# Reading a Mixed Surface: A Minibinder on a Bacterial TIR Protein

How do you hold a surface that is greasy in one place and charged in the next? This site has aromatic and aliphatic side chains along its helices, with acids and bases set close around them and a polar loop at one edge. A binder needs oily groups for the first, matching charges for the second, and no mix-ups between them.

The target is CD-NTase-associated protein 12, a TIR domain-containing protein from bacteria; the sequence may be one domain of it.

Target sequence: MTDFEALQQLCNTADQLSNKYTSASSPDFKAWKTKADRLLIRRFGEDSYEFKSFNKISYSLSLFTTSTPDSAFVEACASGLRKAKAVLETYLDEFSDQEESASITNIGDFSKVFIVHGHDGELRERVARIIERQGLKAVILNEQSNHGQTIIEKLETEGSAAGAVCLFTADDEGKSRVEQSAKPRARQNVVFEAGYFIGRLGRENITILVDKGIEIPSDLQGVVYTGTDNWEFSLLKELRSMGYSIDFNKMDF

The binder is a 65-residue minibinder: helix 1, a loop, then helix 2.

Starting design: SRTRENLEILLNLSDEMKENPDEIFDDDDDDEDDYEDAKKYAAFIQKAYQKEIRRLRRELRKEEQ

A model of the two together, with the target as the first chain:
Amino acid sequence: MTDFEALQQLCNTADQLSNKYTSASSPDFKAWKTKADRLLIRRFGEDSYEFKSFNKISYSLSLFTTSTPDSAFVEACASGLRKAKAVLETYLDEFSDQEESASITNIGDFSKVFIVHGHDGELRERVARIIERQGLKAVILNEQSNHGQTIIEKLETEGSAAGAVCLFTADDEGKSRVEQSAKPRARQNVVFEAGYFIGRLGRENITILVDKGIEIPSDLQGVVYTGTDNWEFSLLKELRSMGYSIDFNKMDF
Amino acid sequence: SRTRENLEILLNLSDEMKENPDEIFDDDDDDEDDYEDAKKYAAFIQKAYQKEIRRLRRELRKEEQ
Repeated sequence: MTDFEALQQLCNTADQLSNKYTSASSPDFKAWKTKADRLLIRRFGEDSYEFKSFNKISYSLSLFTTSTPDSAFVEACASGLRKAKAVLETYLDEFSDQEESASITNIGDFSKVFIVHGHDGELRERVARIIERQGLKAVILNEQSNHGQTIIEKLETEGSAAGAVCLFTADDEGKSRVEQSAKPRARQNVVFEAGYFIGRLGRENITILVDKGIEIPSDLQGVVYTGTDNWEFSLLKELRSMGYSIDFNKMDF
Repeated sequence: SRTRENLEILLNLSDEMKENPDEIFDDDDDDEDDYEDAKKYAAFIQKAYQKEIRRLRRELRKEEQ
């Protein structure tokens, strides 16, 4: 039974129990709750938003007396079950995504390199030219005209690439420059985008290019600093290590 | 494992996003349209992280079982 089928069955069972004389102490409810907890933990994780939100649902009364009728406890459980069904139904869309087909791209397209950048157009274009001199297609994922949708839409249009170059630069138009900050805030957006590609492609297929004056977490490896004399050569070495065909004689202008 | 290392990176970055919500908006303008685009972008990135975290957890469970 797939996770989608199991989740749908849990929704159906919650609906059935909400129409029965069932309370939080009923064995049928406890069995349902245990199965739902196990599925959500297996699929999303114990610390996930999805499990924590589900686990906040109440199935009993928080305030009662010895004269409170049993039917009030049954109604509280039915109310909780209806809420649970609604929450679980919102998760069905995520189970129906083709997540397994996305992982089939382990053998990426070595004719293309993704570029993830902030607002530094000069460095972006220089990196794109370095890549293109190798006969590779430089696919720029977050152009300024495509806010909010660029990464996924570009992935759907361009297909997969074997690797990505993420440019950690100061935002020339960012609020951090106005505030005279030693740690430019625009780099945070690119850091989060790089994390997405680390999840998708694996860290070994990501090269992070760091402009001078940018601080990065000490645990990152494979970083290329643009402040060094040979950073363009280092970039090409990183691409070759990912499996790209690199001709170092094509570095010259 | 590589899967575990990649998952830990995404979890740490996801936590940083939640602790610093203003820093995930890359909005140089204060026009209403630009602000709405920045909010859409932040929601998009957060959703993409949750999707990849779920995928990596499934892969990790297969590796361990």

Everything said here about structure and binding is computed, not measured. Each variant is built on the reference, the best design so far, and replaces it only if it is predicted to bind better.

## The loop near N189

Start in the binder's loop. F25 grazes the target's N189. D26 rests on N189 and hydrogen-bonds to H119, but it also sits near D171, another acid. What is the expected effect of F25->Y + D26->P on binding?

It is expected to enhance binding, so both mutations enter the reference. Oddly, neither new residue keeps a steady contact. Elsewhere, F44 gains G148 and Y49 loses a hydrogen bond to the backbone of Y196. Removing an acid from near D171 may help, but the contacts explain little.

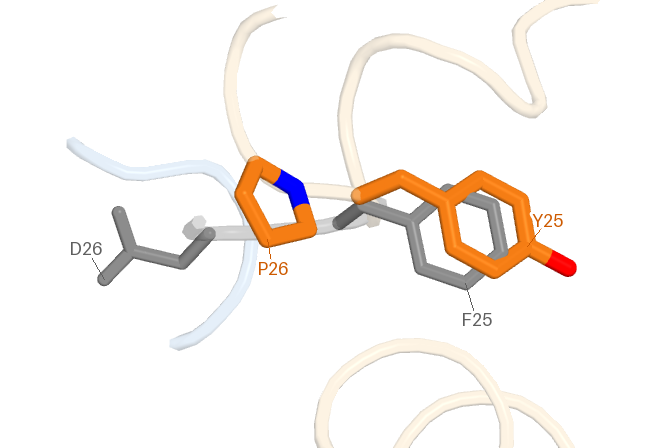
F25->Y + D26->P, with the old side chains in gray and the new ones in orange; target residues are blue in these close-ups, but none lies near enough to be drawn here. Only one of the repeated predictions is pictured each time, with dashes for its possible hydrogen bonds; a bond that most other predictions lack is treated as absent in the text.

## Helix 1 on F192, helix 2 on the acids

M17 packs against F192. E23 pairs with R185 and hydrogen-bonds to Q188, K51 forms a salt bridge with E100, and R54 skims D93 and D97. Does M17->A + E23->Q + K51->R + R54->V render the binder less effective?

Yes, much less effective, by prediction, and the reference stands. The model offers no dependable pose, so there are no new contacts to read. One plausible cost is the smaller, less greasy side chain at 17, though four mutations share the result.

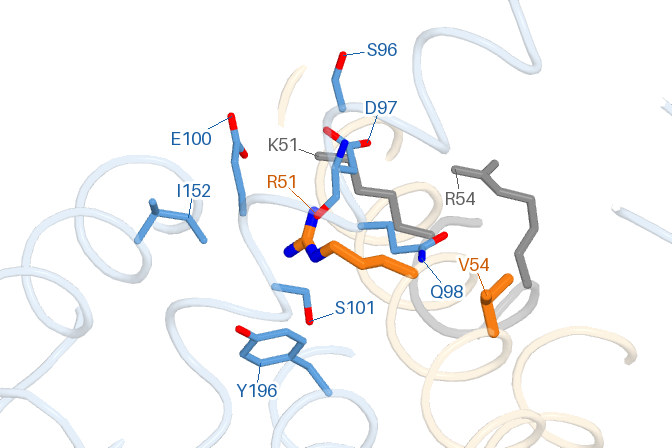
K51->R and R54->V, near D97, E100 and S101.

Now L13, which lies on F192 and P217, and A48, which sits against Y196. Does L13->K + A48->I compromise binding?

It does, severely, in the computed ranking; the reference is unchanged. Again the pose cannot be trusted. Lysine probably brings a charge to a place that favors oil, but the bulkier residue at 48 may share the blame.

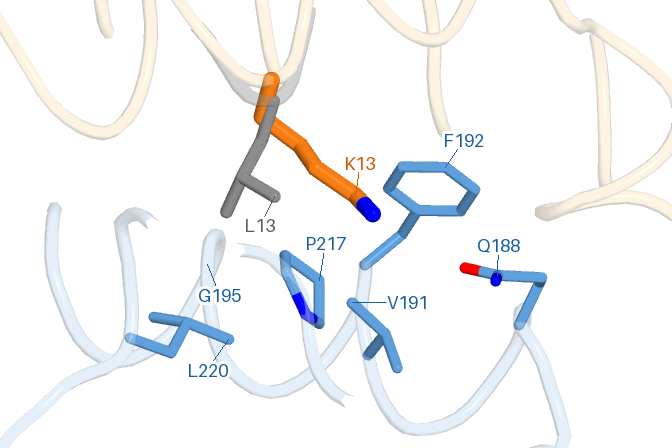
L13->K, near F192, P217 and L220.

Suppose position 13 stays greasy. L13 still touches F192 and P217, while Y49 packs on F192, G195 and Y196 and hydrogen-bonds to the backbone of F192. D37 brushes S145, and L56 brushes G199. What should L13->M + D37->N + Y49->H + L56->F do to binding?

It is expected to diminish it greatly, and the reference remains. No reliable pose emerges. Histidine's smaller, more polar ring may be a poor stand-in for tyrosine among these aromatics, but the variant cannot single it out.

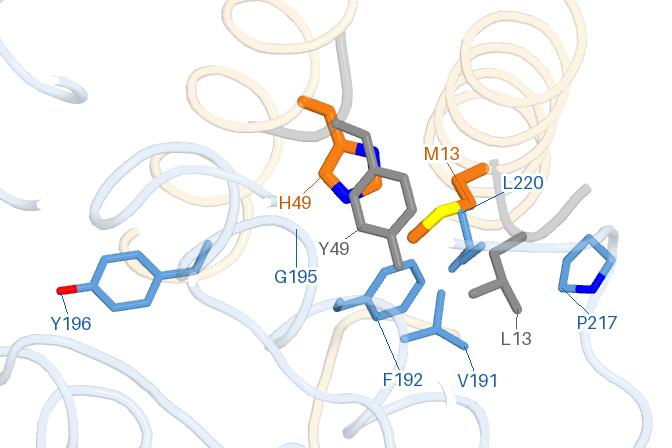
L13->M and Y49->H, near F192, G195 and Y196.

## Charges around the edge

R2 forms a salt bridge with E204. E23 pairs with R185 and contacts Q188, D37 grazes S145, and I45 grazes F192 and E193. Is the binder less effective with R2->H + E23->K + D37->A + I45->V?

Yes, it is predicted to be less effective, and the reference is kept. H2 still rests on E204 without the salt bridge, K23 only skims R185 and Q188, A37 brushes H147, and V45 keeps a light touch on F192 alone. Lysine beside R185 sets like charges together, a likely part of the loss.

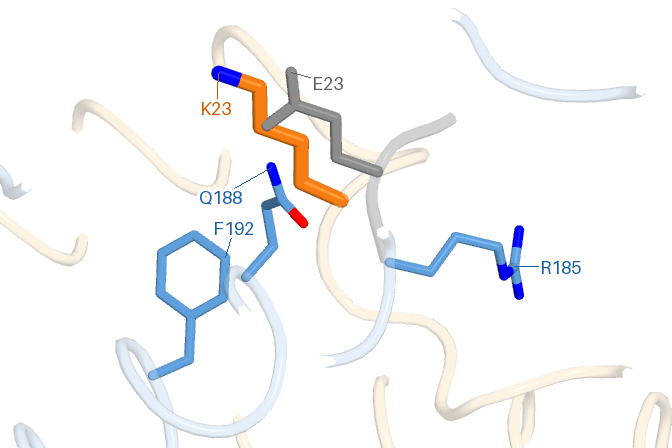
E23->K, near R185, Q188 and F192.

L10 packs on I198 and G199, N12 rests on D219 and hydrogen-bonds to it, E16 lightly meets P217, and R54 skims D93 and D97. Does L10->A + N12->H + E16->K + R54->K compromise binding?

Yes, binding is predicted to be compromised, so nothing carries forward. The modelled pose is too uncertain to interpret. Alanine offers I198 less greasy surface, which could matter, but the four changes are not separated.

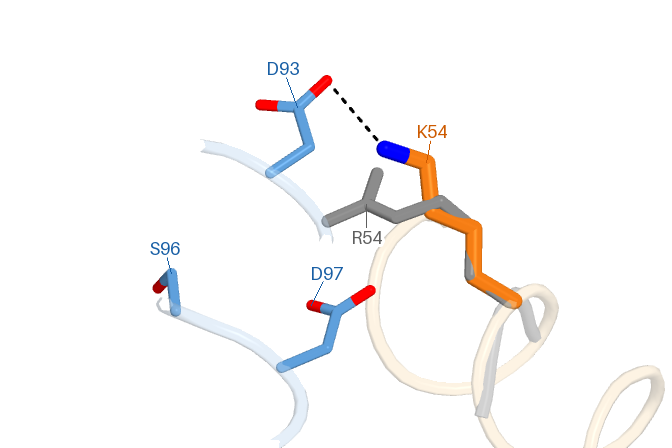
R54->K, near D93, S96 and D97.

Back to the loop, where I24 packs on F192, and to D37, which grazes S145. What is the expected effect of I24->K + D37->E?

It is expected to diminish binding; the reference holds. Neither new side chain finds a steady partner. R58 now reaches E94, but E23 loses its salt bridge with R185. A charged lysine is probably a poor replacement for an oily residue facing F192.

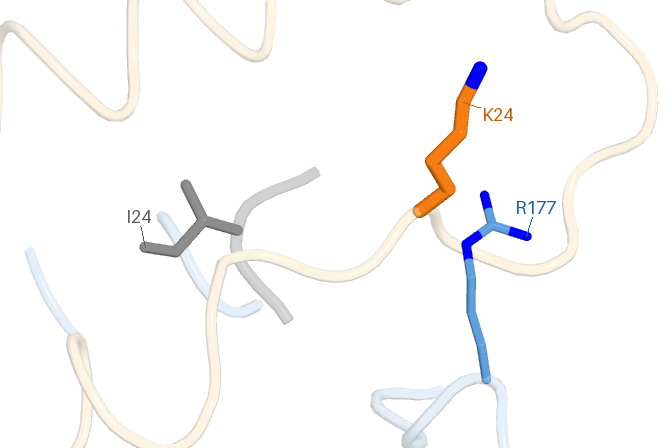
I24->K, with R177 drawn.

M17 lies on F192, and R54 passes close to D93 and D97. Does M17->I + R54->E make the binder less effective?

Yes, less effective, according to the model, and the reference stays. No firm pose is available. Glutamate at 54 would put a negative charge near two acids, a likely source of repulsion, though the change at 17 may also contribute.

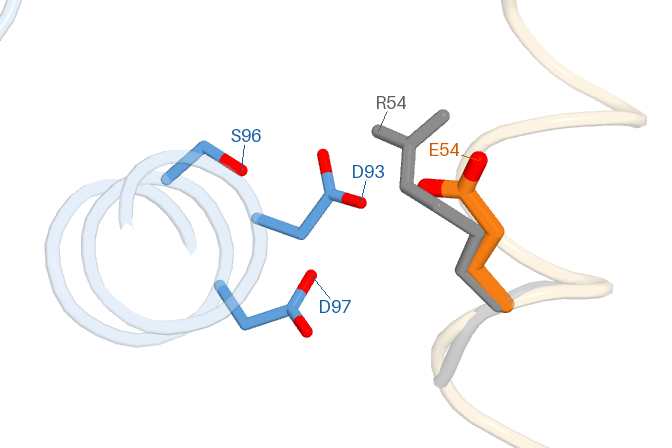
R54->E, near D93, S96 and D97.

## The tyrosines beside E193

Y41 is well occupied: it packs on H147, G148, N189 and E193, and hydrogen-bonds to E193 and to the backbone of N189. E16 brushes P217, I24 covers F192, and K62 touches nothing steadily. Does E16->Q + I24->V + Y41->A + K62->R compromise binding?

It doesn't; binding is predicted to strengthen, and all four mutations join the reference. A41 barely meets H147 and G148, but Y25 now packs on H147 and N189 and hydrogen-bonds to E193. Q16 reaches F192. V24 stays on F192 and gains a backbone-to-backbone hydrogen bond with N189. On the other side of the ledger, E23 loses R185, and R62 sits near the like-charged R43. Perhaps Y25 takes over much of Y41's work.

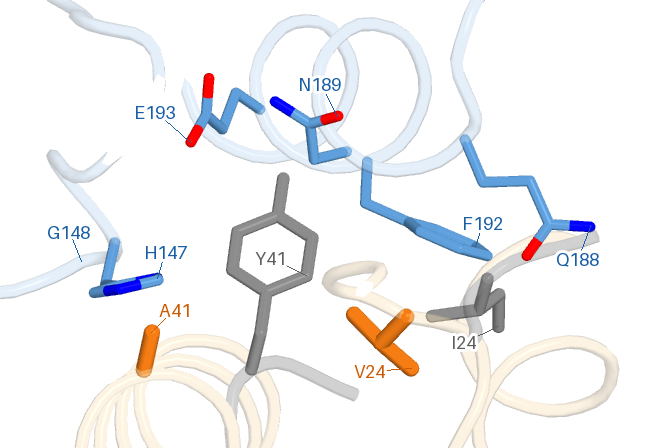
I24->V and Y41->A, near H147, N189, F192 and E193.

So how much depends on Y25's hydroxyl? Y25 packs on H147, N189 and E193 and hydrogen-bonds to E193, while Q16 packs on F192. What is the expected effect of Q16->M + Y25->F?

It is expected to diminish binding greatly, leaving the reference as it was. The model settles on no credible pose. Phenylalanine keeps the ring but cannot make tyrosine's side-chain hydrogen bond to E193, a reasonable suspect, although Q16 changed too.

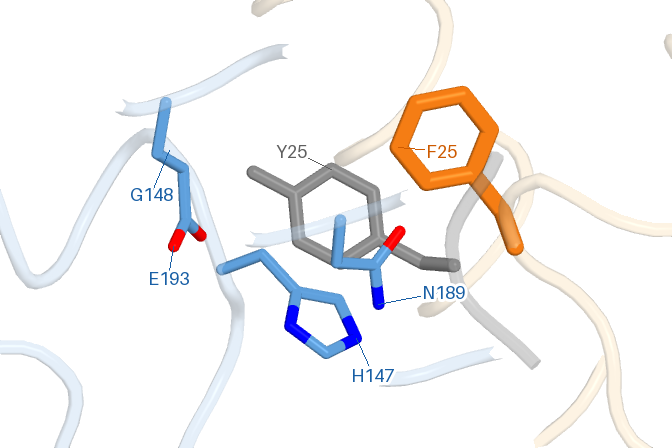
Y25->F, near H147, G148, N189 and E193.

Next come two positions at the start of helix 2 with no steady target contact, D34 and A38. Does D34->H + A38->L render the binder less effective?

Yes, it is predicted to be less effective, so the reference is retained. H34 only grazes N146, L38 touches nothing steadily, and the whole pose shifts. The contacts do not show why this costs affinity in the model.

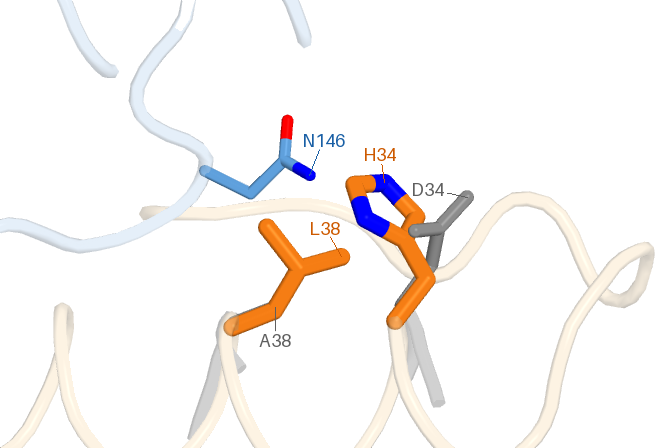
D34->H and A38->L, with N146 drawn.

## Helix 2, from Y196 to the G148 loop

I45 packs on Y196, while its neighbor Q46 has no steady partner on the target. Does I45->M + Q46->I compromise binding?

No, it is predicted to strengthen it, and both mutations are carried forward. M45 still packs on Y196, and I46 still has no steady partner. With the contacts essentially unchanged, they give no reason for the gain.

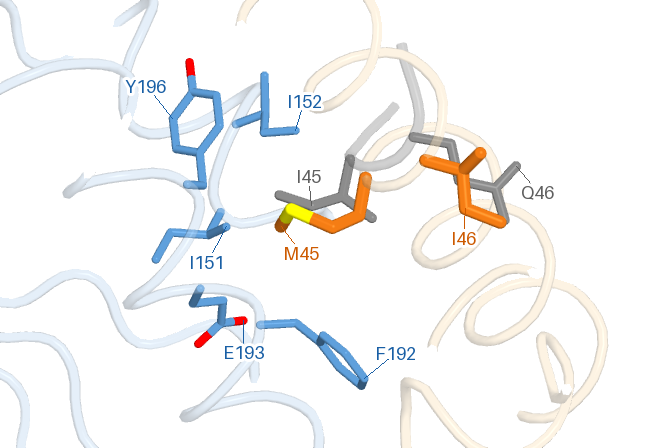
I45->M and Q46->I, near I152, F192, E193 and Y196.

What if position 41 is a tyrosine again? A41 now touches nothing steadily. R2 holds E204 with a salt bridge, K51 does the same with D97, and F44 brushes I152. What should R2->I + A41->Y + F44->M + K51->R do?

It is expected to diminish binding, and the reference is kept. Y41 does hydrogen-bond to E193, and M44 packs on T150 and I152. But the pose shifts, Y25 loses both N189 and its E193 hydrogen bond, and I2 and R51 only graze E204 and D97. The two tyrosines may be competing for one acid, so that one's gain is the other's loss.

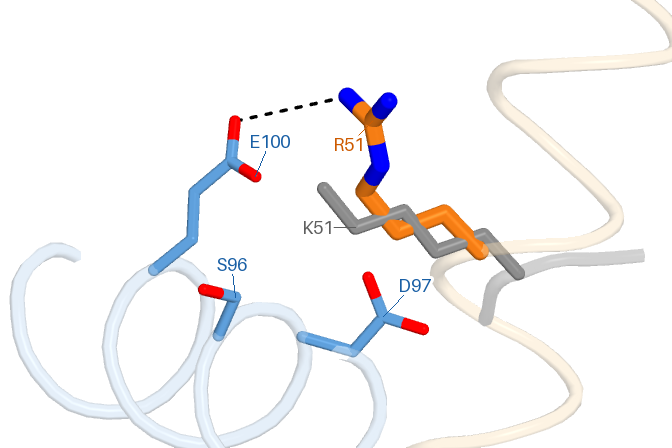
K51->R, near S96, D97 and E100.

Look now at the polar loop around G148. D37 only brushes H147, K40 and Q50 have no steady contact, and R2 still holds E204. Is the binder less effective with R2->Q + D37->F + K40->R + Q50->E?

No, it is predicted to be more effective, and these four mutations enter the reference. F37 spreads over E143, H147, G148, Q149 and T150. R40 forms a salt bridge with E153 and hydrogen-bonds to the backbone of G148. Q2 barely meets E204, and E50 meets nothing steadily. The pose shifts: P26 reaches R187, F44 reaches E153 and R54 pairs with D97, while I9 and L10 leave I198. A large aromatic ring plus a charge matched to E153 may outweigh those losses.

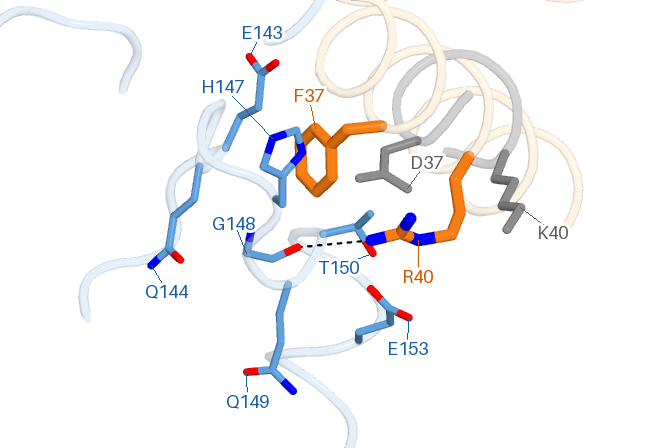
D37->F and K40->R, near E143, H147, G148, T150 and E153.

R54 now has a salt bridge with D97, and E23 merely skims Q188. Does E23->Q + R54->K compromise binding?

No, binding is predicted to stay about the same, and the reference is not replaced. Q23 still skims Q188. K54 loses D97, K51 loses its salt bridge with E100, and R58 comes near the like-charged R43. These salt bridges may carry little net weight in the model, unless the other mutation offsets their loss.

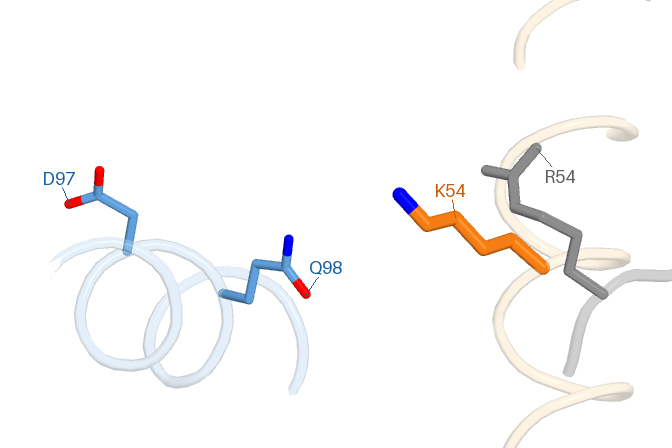
R54->K, near D97 and Q98.

## The loop and its flanks

L13 packs on F192 and D219, and E23 skims Q188. Y25 packs on E143, N189 and E193, with its hydrogen bond to E193, and M45 packs on I152, E193 and Y196. What is the expected effect of L13->I + E23->K + Y25->R + M45->F?

It is expected to diminish binding greatly; the reference stays. No pose is secure enough to describe. Arginine should suit the nearby acids by charge, but it gives up tyrosine's aromatic ring. That may hurt, though any of the four could be responsible.

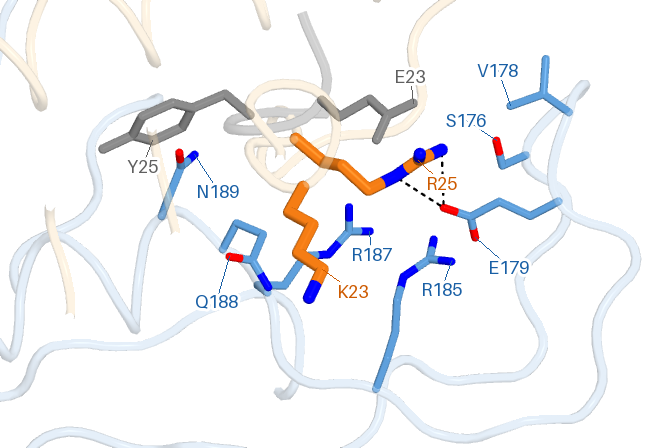
E23->K and Y25->R, near R185, R187, Q188 and N189.

Could an aromatic ring do more at 23, where E23 only skims Q188? Its companion, D33, touches nothing steadily. Does E23->Y + D33->S render the binder less effective?

Yes, far less effective, by prediction, and the reference is unchanged. Y23 does pack on F192, and S33 remains without a partner. The pose shifts: I9 gains I198 and R203, and N6 hydrogen-bonds to the backbone of R203. In exchange, E5 loses its salt bridge with R203, V24 its backbone hydrogen bond with N189, and Y25 its contact with E143. The new greasy contact probably does not repay that disruption.

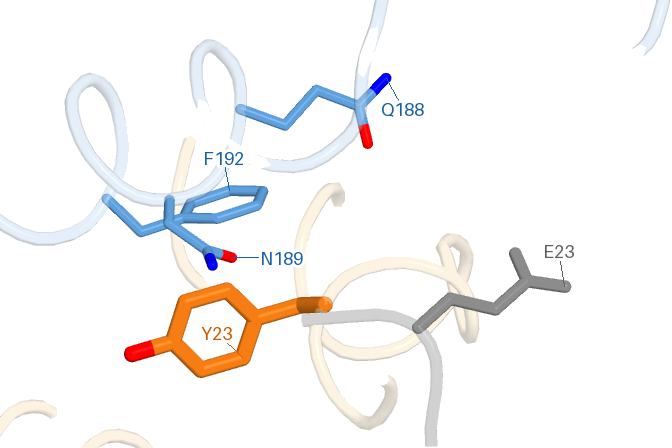
E23->Y, near Q188, N189 and F192.

Finally, Q16 packs on F192 and hydrogen-bonds to D219, while E52 packs on Y196 and R200. Does Q16->R + E52->R compromise binding?

Yes, the model expects weaker binding, so the reference stays. R16 looks busy, with F192, a hydrogen bond to Q188 and a salt bridge with D219. R52 keeps Y196 and R200, but now faces R200 with a like charge, a likely penalty. N12 also loses D219, and Y25 and F37 both lose E143.

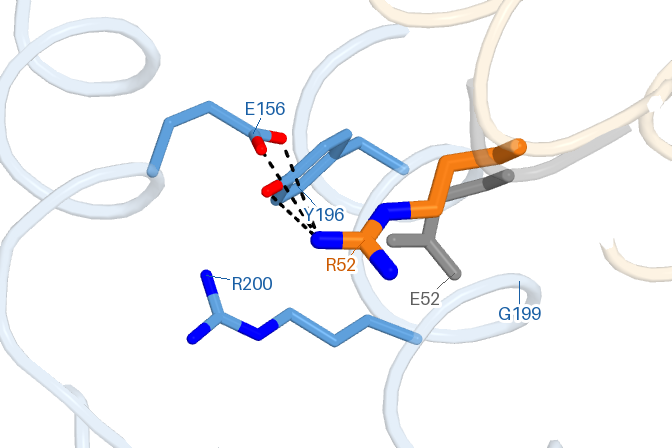
E52->R, near E156, Y196, G199 and R200.

## The whole interface

The best design overall is the reference that gained R2->Q + D37->F + K40->R + Q50->E, on top of the earlier changes at 16, 24, 25, 26, 41, 45, 46 and 62. It is predicted to bind far better than the starting design.

Final design: SQTRENLEILLNLSDQMKENPDEVYPDDDDDEDDYEFAKRAAAFMIKAYEKEIRRLRRELRREEQ

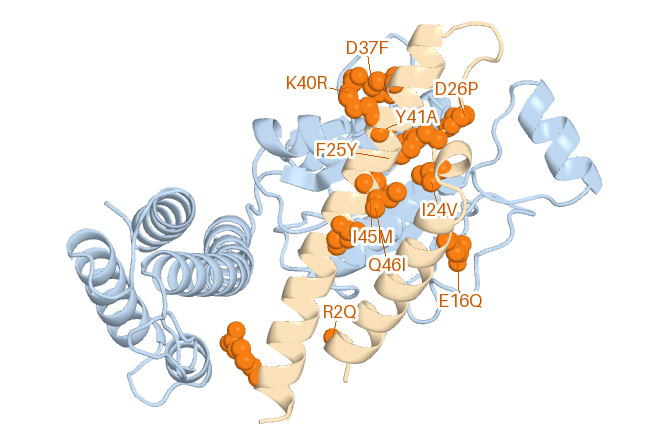
The whole final complex, with the target in pale blue, the binder in pale orange, and the side chains that differ from the start shown as orange spheres.

## What this target wants from a binder

The predictions favor a greasy center. Around F192 and Y196, keep L13, M17, V24, M45 and Y49 oily or aromatic. Every replacement tried at 13, 17 and 49 sits in a losing variant, as does lysine at 24, though always alongside other mutations.

Beside E193, they favor a tyrosine at 25. Both replacements there, phenylalanine and arginine, came in variants that fared far worse, again with company. A second tyrosine at 41 may only compete for the same acid.

Over the G148 loop, they favor a large aromatic at 37 with arginine at 40 facing E153, although the two arrived together and cannot be ranked.

Charge needs matching, not merely adding. Near D93 and D97, position 54 suits a base; lysine may serve as well as arginine, while glutamate is best avoided. Lysine at 23 is doubtful near R185, and so is arginine at 52 near R200. At 16, neutral glutamine is favored over the lysine, methionine and arginine tried, none of them tested alone. The salt bridge from R2 to E204 seems dispensable, since a better variant gave it up.

Above all, count what a mutation displaces as well as what it touches: a new contact can come at the expense of several old ones.